Designing an antibody against a fimbrial chaperone

How can an antibody grip a surface where acids, bases and greasy side chains lie close together? On this fimbrial chaperone from Enterobacterales, the site combines strands bearing both signs of charge with loops that offer hydrocarbon and exposed backbone. A charge that suits one neighbor may repel the next, and any polar group that gets buried gives up water and needs a new partner.

The target sequence, which may be one domain of the protein: MTWHQEGALRIKAINPTPYYITYNKISVGQDKQLTPVEQSGMIAPFSSKIFSLKEKPILTNKVTWVVVNDYGGYQQGESTLE

The starting antibody Fv: VH: QVQLQESGPGLVKPSQTLSLTCTVSAYSISNGYSWNWIRQHPGKGLEWIGYIFDDGETYYNPSLKSRVTISRDTSKNQFSLKLSSVTAADTAVYYCARGLFSPKKQSWGQGTTLTVSS VL: DIQMTQSPSSLSASVGDRVTITCRASQNIDNYLAWYQQKPGKVPKPLIYSASNLQSGVPSRFSGSGSGTDFTLTISSLQPEDVATYFCHQNYEDTLTFGAGTKLELK

Folding the sequences together gives this model.
């Protein structure tokens, strides 16, 4: 997975894997400085998805996310925003 | 790593259409980032012209929007600038660049001079 | 569009001087400010991102500060190789804009 800042209020996730990845929550930032995307979602195998923001985040190189695992539970993590 | 190289005619007559191509190596233009055109007039500052995203969506400087088209050829890993109805005011060094929203992954071409002269 | 006003337009300084260049945005841009260095006859080179972070390989004598509308680039001890034009740039909105530049020369 790679995450790209592609416009002032636009980020793109690229899924190079053969698996569906379902995000319950996606935010730009980390810790106490999170700016959520308008609508999270699922990214199909070998595909990409654009996520829009309603407001400007504090500029950072991080994305914080919550993924739905194979057991229906939630796992949180963070990735570099390029 | 990633390398960008501008190419174009060098000299264009007034009222013609300027056409420049940026050839990208070691990175696919379909794999993230904005792909930008910037110009610099003689002895002046930088002016952003526009960009095309890796999915083909474009954004243009409002002051140039009526004359500008940015396009891509993913099979050649190239993106191009067309600027119509040029005048002497369009004489500049033209740069292509990756990722003006991606400060750690930003890359610039070396620039190509375009002169508009009768 | 967000206008970027640089000051001064040019300056001369001696080797070892502390140099300060300012950039003012016409509206709040948080920390969405970059500094570029362009040496004579060369392509612009990214110097500082997010107002205060040095790009890889940039000497520690360079620093950036500010947020919101007022930003400063500082060279703590000027070296001969720092002769260049310096530009600020905002990426707060999709319409990207640059300052007009500050030309730095040796006395």
């Amino acid at each position: 997975m790679t995450w790209h800042q592609e416009g002032a209020l636009r980020i793109k996730a690229i899924n190079p894997t053969p698996y569906y990845i379902t995000y319950n929550k996606i935010s730009v930032g980390q810790d106490k400085q999170l700016t959520p995307v308008e609508q999270s979602g699922m990214i199909a195998p070998f595909s990409s998805k654009i996520f829009s923001l309603k407001e400007k985040p504090i500029l950072t190189n991080k994305v914080t996310w919550v993924v739905v695992n194979d057991y229906g539970g939630y796992q949180q993590g963070e990735s570099t925003l390029e | 790593q990633v390398q960008l190289q501008e190419s174009g005619p060098g000299l264009v007559k007034p009222s013609q259409t300027l056409s420049l191509t940026c050839t990208v190596s070691a990175y696919s233009i379909s794999n993230g980032y904005s792909w930008n055109w910037i110009r610099q007039h003689p002895g002046k500052g930088l002016e952003w012209i526009g960009y095309i995203f890796d999915d083909g969506e474009t954004y243009y400087n409002p002051s140039l929007k009526s004359r500008v088209t940015i396009s891509r050829d993913t099979s050649k890993n190239q993106f191009s600038l067309k600027l119509s109805s040029v005048t002497a005011a369009d004489t500049a060094v033209y740069y292509c660049a990756r990722g003006l929203f991606s400060p750690k992954k930003q890359s610039w071409g070396q620039g190509t001079t375009l002169t508009v002269s009768s | 569009d967000i206008q970027m006003t640089q000051s001064p337009s040019s300056l001369s300084a001696s080797v070892g001087d502390r140099v300060t260049i300012t950039c003012r945005a016409s509206q709040n841009i948080d920390n969405y400010l970059a500094w570029y260095q362009q040496k004579p006859g060369k392509v612009p080179k990214p110097l500082i991102y997010s107002a205060s972070n040095l790009q890889s390989g940039v000497p520690s004598r360079f620093s950036g500060s500010g947020s919101g509308t007022d930003f400063t680039l500082t060279i703590s001890s000027l070296q001969p190789e720092d002769v260049a034009t310096y530009f600020c740039h905002q990426n707060y909105e999709d319409t990207l804009t640059f300052g007009a530049g500050t030309k730095l020369e040796l006395k």

The structures here are computed, and every effect on binding is a calculated estimate that no experiment has checked. Numbering runs sequentially along each chain, without an antibody numbering scheme. Antibody residues are called heavy or light, and all others belong to the target. Each variant is compared with the parent, the best design so far.

1. What happens with heavy N31S in CDR-H1 and heavy D55N in CDR-H2? The variant is predicted to bind more weakly, and the parent stays. Heavy Asn31 only grazes the target's His4 and Ile14, whereas heavy Asp55 forms a salt bridge with Arg10. The variant cannot be placed reliably, so its contacts are unknown. Losing the charge is a plausible cause, though the two mutations are not separated.

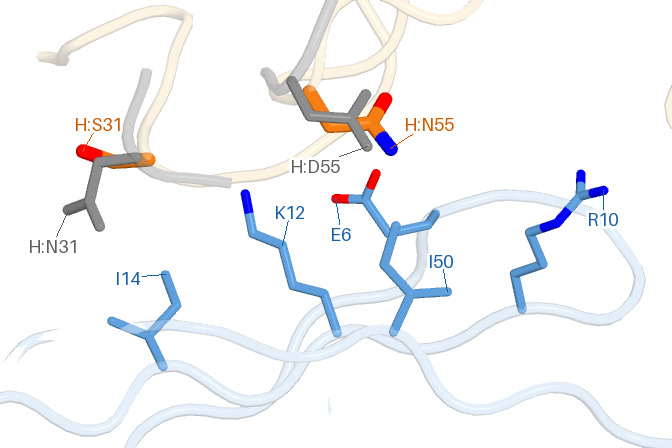
Heavy D55N and N31S near the target's Glu6, Arg10, Lys12 and Ile14, with old side chains gray, new ones orange and target residues blue. Only one of the repeated predictions is pictured each time, with dashes for its possible hydrogen bonds; the description keeps to bonds found in a majority of the models.

2. How does heavy D54T in CDR-H2 fare alongside light Y92F in CDR-L3? The pair is predicted to improve binding and becomes the parent. Heavy Asp54 bridges to the target's Lys12 but sits close to the like-charged Glu6. Neutral threonine hydrogen-bonds to both, which may relieve that conflict. Light Phe92 keeps the tyrosine's packing and backbone hydrogen bond with Lys56, neither of which needs a hydroxyl. Nearby, heavy Ser30, Asn31 and Asp55 gain contacts with Lys12, Ile14 and Ile50, respectively.

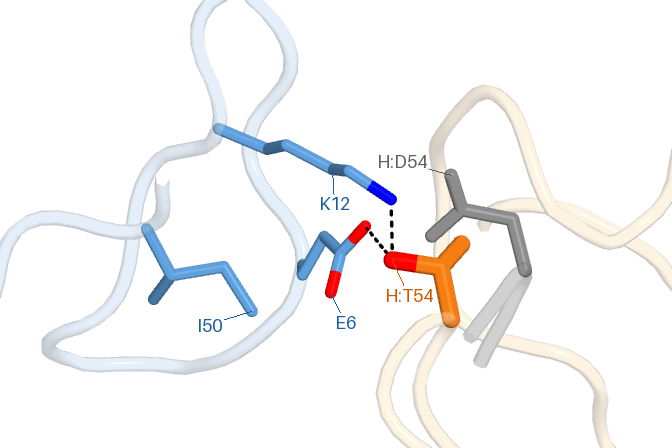
Heavy D54T with the target's Glu6, Lys12 and Ile50.

3. What about heavy S34K in CDR-H1 with heavy K105R in CDR-H3? This variant comes out far behind in the prediction and is dropped. In the parent, heavy Ser34 brushes the target's Glu6 and heavy Lys105 brushes Glu82. Bases seem natural partners for these acids, yet no dependable arrangement emerges. Lysine may be too long for the serine's space, but the contacts do not settle it.

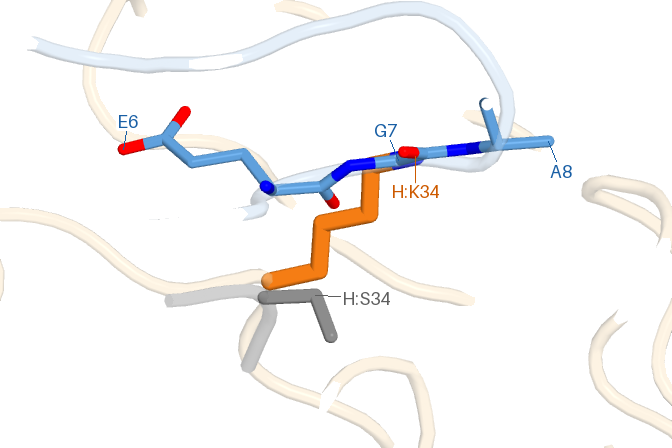
Heavy S34K, overlaid on the parent's pose, beside the target's Glu6, Gly7 and Ala8.

4. Suppose one ring goes and another grows, with heavy F53N in CDR-H2 and heavy F101W in CDR-H3? Predicted binding is essentially unchanged, so the parent remains. Heavy Asn53 keeps the ring's contact with the target's Glu6 but loses Gly7 and Arg10. Heavy Trp101 still covers Gln5, Gly7 and Ala8, though no longer Glu6. Arg10 trades its salt bridges with heavy Asp55 and Glu57 for hydrogen bonds from heavy Tyr51 and Tyr59, so gains and losses may cancel.

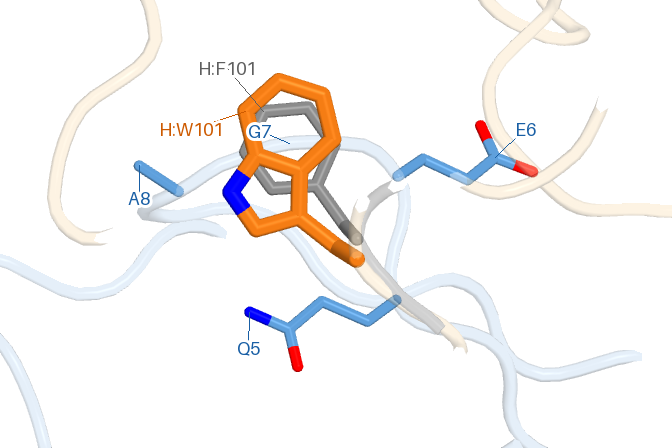
Heavy F101W with the target's Gln5, Glu6, Gly7 and Ala8.

5. What does heavy T54D, restoring the original aspartate, do alone? It is predicted to impair binding severely and is not kept. The threonine's hydrogen bonds to the target's Glu6 and Lys12 are given up, and the model finds no trustworthy placement. Renewed repulsion from Glu6 may matter in this background. The result suggests that heavy Thr54, more than light Phe92, supplies the second variant's gain.

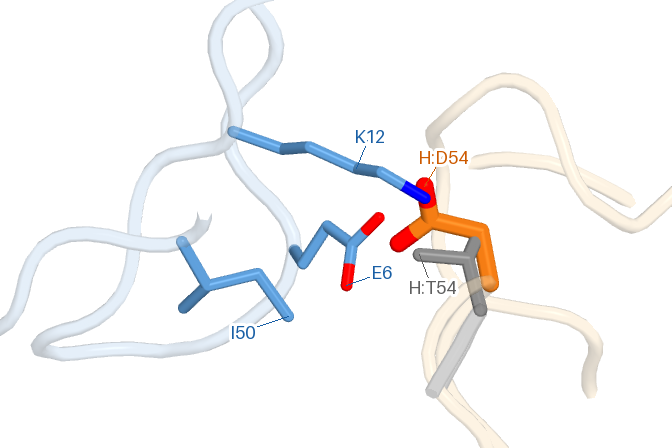
Heavy T54D, overlaid on the parent's pose, near the target's Glu6, Lys12 and Ile50.

6. Where do heavy F101S, K104T and K105H in CDR-H3, together with light F92D, lead? The result is expected to be a much weaker binder and is set aside. Heavy Phe101 lies across the target's Gln5 through Ala8, and light Phe92 rests against Lys56. Heavy Lys104 has no stable partner, and heavy Lys105 scarcely meets Glu82. The variant's position is uncertain, but replacing two rings with small polar groups probably sacrifices useful packing.

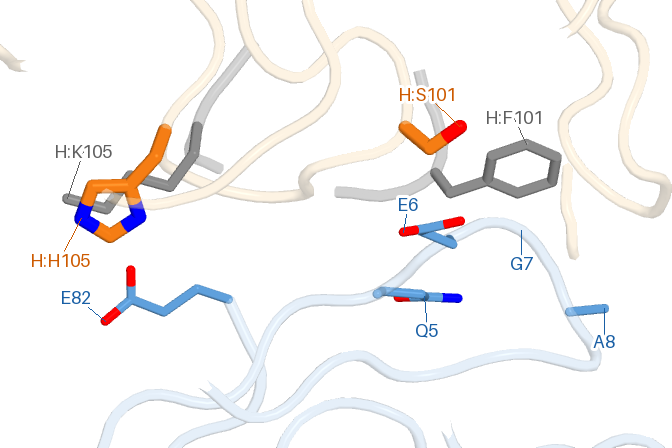
Heavy F101S and K105H with the target's Gln5 through Ala8 and Glu82.

7. And heavy Y33F, F101R and S102D, combined with light Y32R? This variant is predicted to bind far worse, with no reliable geometry, and the parent stands. Heavy Tyr33 in CDR-H1 contacts the target's His4 and hydrogen-bonds to Glu82, while light Tyr32 in CDR-L1 bonds to the Pro57 backbone. The mutations remove both hydroxyls, replace the ring over Gln5 through Ala8 with a charge, and put an acid where heavy Ser102 skims Gln5 and Glu82. Any of these could contribute.

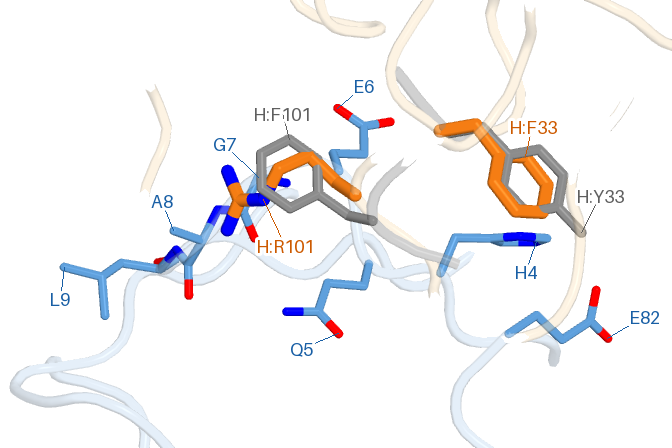
Heavy F101R and Y33F, overlaid on the parent's pose, near the target's His4 through Leu9 and Glu82.

8. How much difference does heavy D55Q make by itself? It is predicted to weaken binding greatly and is discarded. Heavy Asp55 pairs with the target's Arg10 and leans against Ile50. Glutamine can hydrogen-bond but cannot form a salt bridge, and the complex loses its well-defined arrangement. Together with the earlier asparagine, this points toward a need for negative charge here.

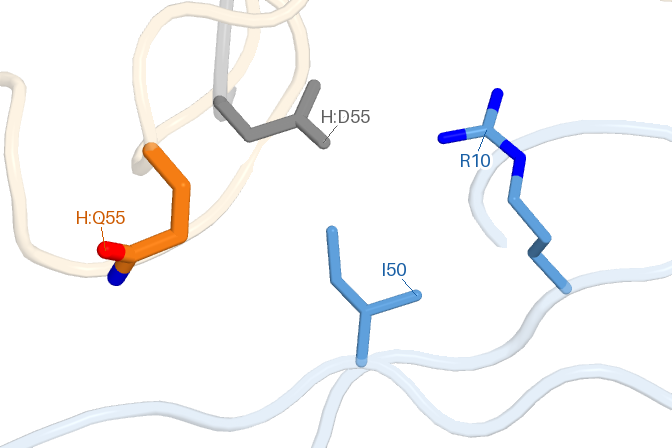
Heavy D55Q with the target's Arg10 and Ile50.

9. What follows from heavy T54D and P103R with light D30L and S50M? The variant is predicted to bind more tightly, and all four mutations enter the parent. Heavy Pro103 in CDR-H3 has no lasting contact, but arginine there hydrogen-bonds to the target's Gln5 and the Thr60 backbone and lies along Leu59, Asn61 and Leu81. In CDR-L2, light Met50 reaches Leu59 and Thr60, where serine had no steady hold. In CDR-L1, light Leu30 meets Lys56, whereas aspartate only grazed Ile58. Heavy Asp54 regains both its Lys12 bridge and its awkward neighbor Glu6. Since T54D alone is so unfavorable, the other three presumably compensate, in unknown shares.

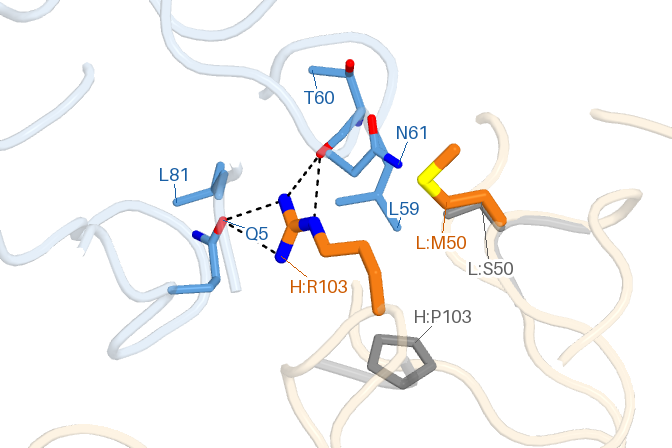
Heavy P103R and light S50M, with the previous parent overlaid on the new pose, near the target's Gln5, Leu59, Thr60, Asn61 and Leu81.

10. What do light Y32K and F92W bring? A large drop in binding is predicted, so neither is kept. The antibody shifts on the target. Light Lys32 bonds to the Leu81 backbone, where the tyrosine bonded to that of Pro57 and touched Leu59. Light Trp92 settles against Leu59, giving up the phenylalanine's hold on Lys56. Heavy Tyr33 also loses His4 and Glu82, so the cost seems to spread across both chains.

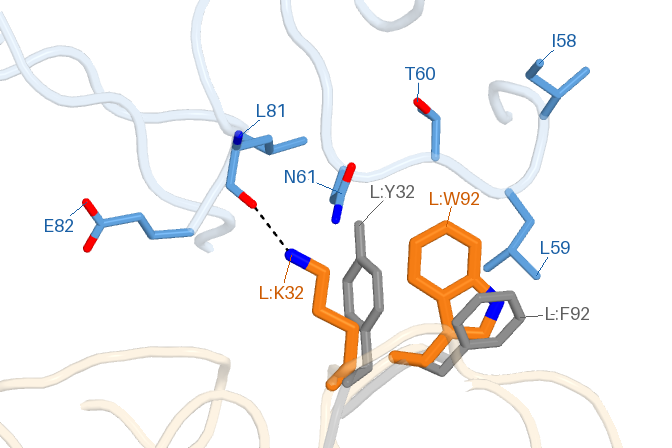
Light Y32K and F92W, with the parent overlaid on the new pose, near the target's Ile58 through Asn61, Leu81 and Glu82.

11. Do heavy D54E and F101L with light Y32F and N91E change the picture? They come out behind in the prediction, leaving the parent in place. The pose moves, and heavy Glu54 meets the target's Ile50 instead of bridging to Lys12. Heavy Leu101 trades Gln5 for Glu6 and gains a backbone bond with Gly7. Light Phe32 touches Ala8 and Pro57 but lacks the hydroxyl to bond with the latter, and light Glu91 merely brushes Ala8. Heavy Tyr33 again loses His4 and Glu82. Even modest chemical changes can add up to a different fit.

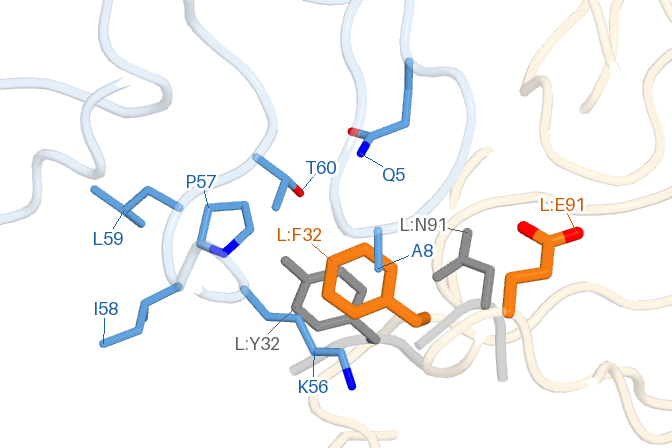
Light Y32F and N91E near the target's Gln5, Ala8 and Lys56 through Thr60.

12. What of light N91D alone, in CDR-L3? It is expected to be a stronger binder and becomes the parent. The asparagine skims the target's Leu59, and the aspartate has no steady target contact, so the effect appears indirect. Heavy Arg103 leaves Leu59 and Asn61, settles against Glu82, and adds hydrogen bonds to the backbones of Leu81 and Glu82, while heavy Phe101 loses Gln5. The new charge may help position CDR-H3, though the contacts do not show how.

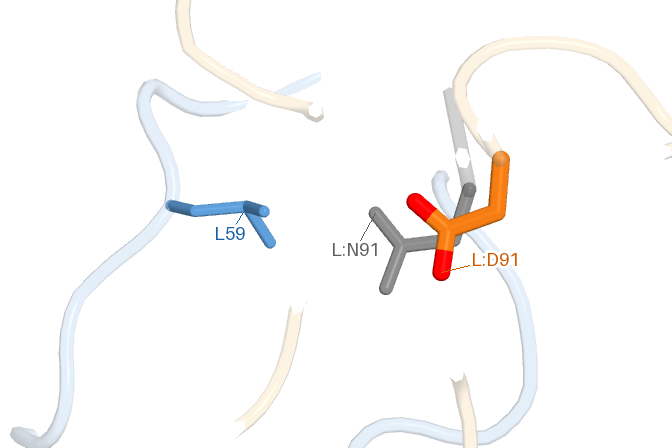
Light N91D with the target's Leu59.

13. Does one extra methylene matter in heavy D55E? The variant is predicted to bind about equally well, and the aspartate stays. Glutamate keeps the salt bridge with the target's Arg10 and adds one with Lys12, but approaches Glu6. Attraction and repulsion plausibly balance. Set beside glutamine, this suggests that charge matters more than length here.

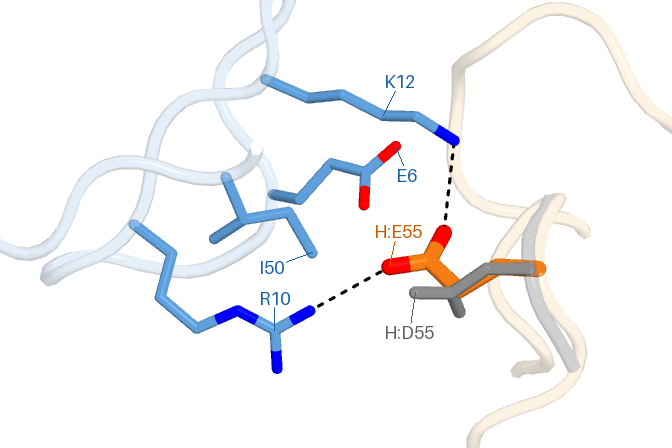
Heavy D55E with the target's Glu6, Arg10, Lys12 and Ile50.

14. How do heavy Y51N, D54I and K105Q fare with light Y49W? They are predicted to impair binding sharply and are not adopted. In the parent, heavy Asp54 bridges to the target's Lys12, and heavy Lys105 now bridges to Glu82. Heavy Tyr51 in CDR-H2 has no firm contact, and the framework residue light Tyr49 only grazes Asn61. With no credible pose to inspect, the loss of both salt bridges is a reasonable but unproven explanation.

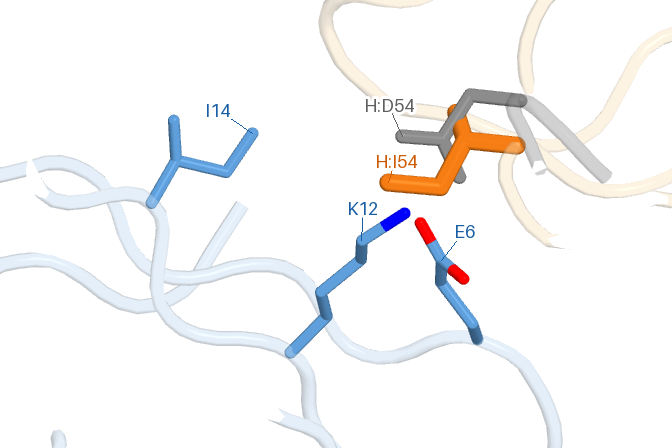
Heavy D54I, overlaid on the parent's pose, near the target's Glu6, Lys12 and Ile14.

15. What results from heavy S102Y and R103I with light Y32W and E93R? This variant is predicted to bind much more weakly, cannot be placed with confidence, and is dropped. Isoleucine cannot make the arginine's side-chain hydrogen bonds, and tryptophan lacks the hydroxyl that light Tyr32 offers the target's Pro57. Heavy Ser102 and light Glu93 have only glancing contacts, with Leu59 and Lys56 respectively, although arginine at light 93 could repel that lysine.

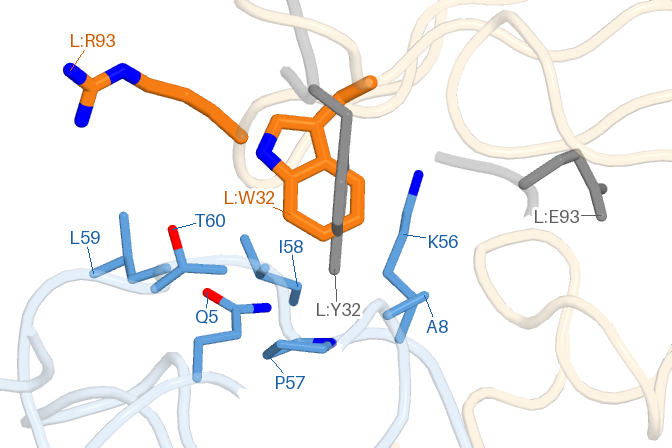
Light Y32W and E93R near the target's Gln5, Ala8 and Lys56 through Thr60.

16. What does heavy R103T do on its own? The prediction is for weaker binding, so arginine is retained. It hydrogen-bonds to the target's Gln5 and the backbones of Thr60, Leu81 and Glu82, while threonine makes no sustained contact. Light Asn31 gains Ile58, apparently too little to compensate. This isolates a contribution from the arginine, probably through its reach and multiple hydrogen-bond donors.

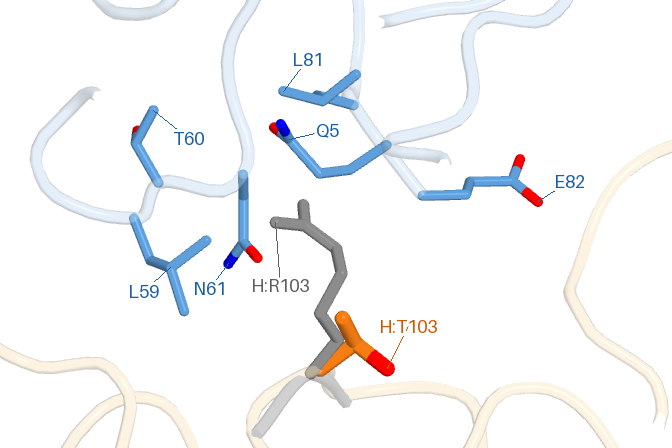
Heavy R103T with the target's Gln5, Leu59 through Asn61, Leu81 and Glu82.

The best design is the twelfth variant, carrying heavy P103R and light D30L, S50M, N91D and Y92F. It is predicted to bind far better than the start, with moderate confidence in the modelled interface.

Its sequence: VH: QVQLQESGPGLVKPSQTLSLTCTVSAYSISNGYSWNWIRQHPGKGLEWIGYIFDDGETYYNPSLKSRVTISRDTSKNQFSLKLSSVTAADTAVYYCARGLFSRKKQSWGQGTTLTVSS VL: DIQMTQSPSSLSASVGDRVTITCRASQNILNYLAWYQQKPGKVPKPLIYMASNLQSGVPSRFSGSGSGTDFTLTISSLQPEDVATYFCHQDFEDTLTFGAGTKLELK

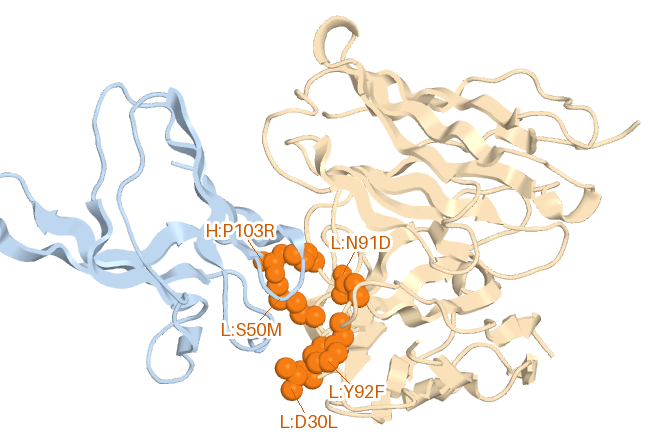
The final complex, with the target pale blue, the antibody pale orange and side chains that differ from the start as orange spheres.

So what does this target want? The predictions favor an acid at heavy 55 facing the target's Arg10, and a long hydrogen-bond donor, arginine, at heavy 103 reaching Gln5 and the backbone of Thr60, Leu81 and Glu82. They also favor aspartate at light 91, apparently for an indirect effect. Heavy 54 depends on context: threonine is preferred in the earlier background, while the best design keeps aspartate between Lys12 and Glu6.

Other preferences rest on modelled contacts and combined mutations. These are tyrosines at heavy 33 and light 32 to bond with Glu82 and the Pro57 backbone, glutamate at heavy 57 for Arg10, lysine at heavy 105 for Glu82, methionine at light 50 against Leu59, and phenylalanine at light 92 against Lys56. The predictions discourage neutralizing heavy 55, shortening heavy 103, and combinations that strip away those tyrosine hydroxyls or replace contacting rings with charges.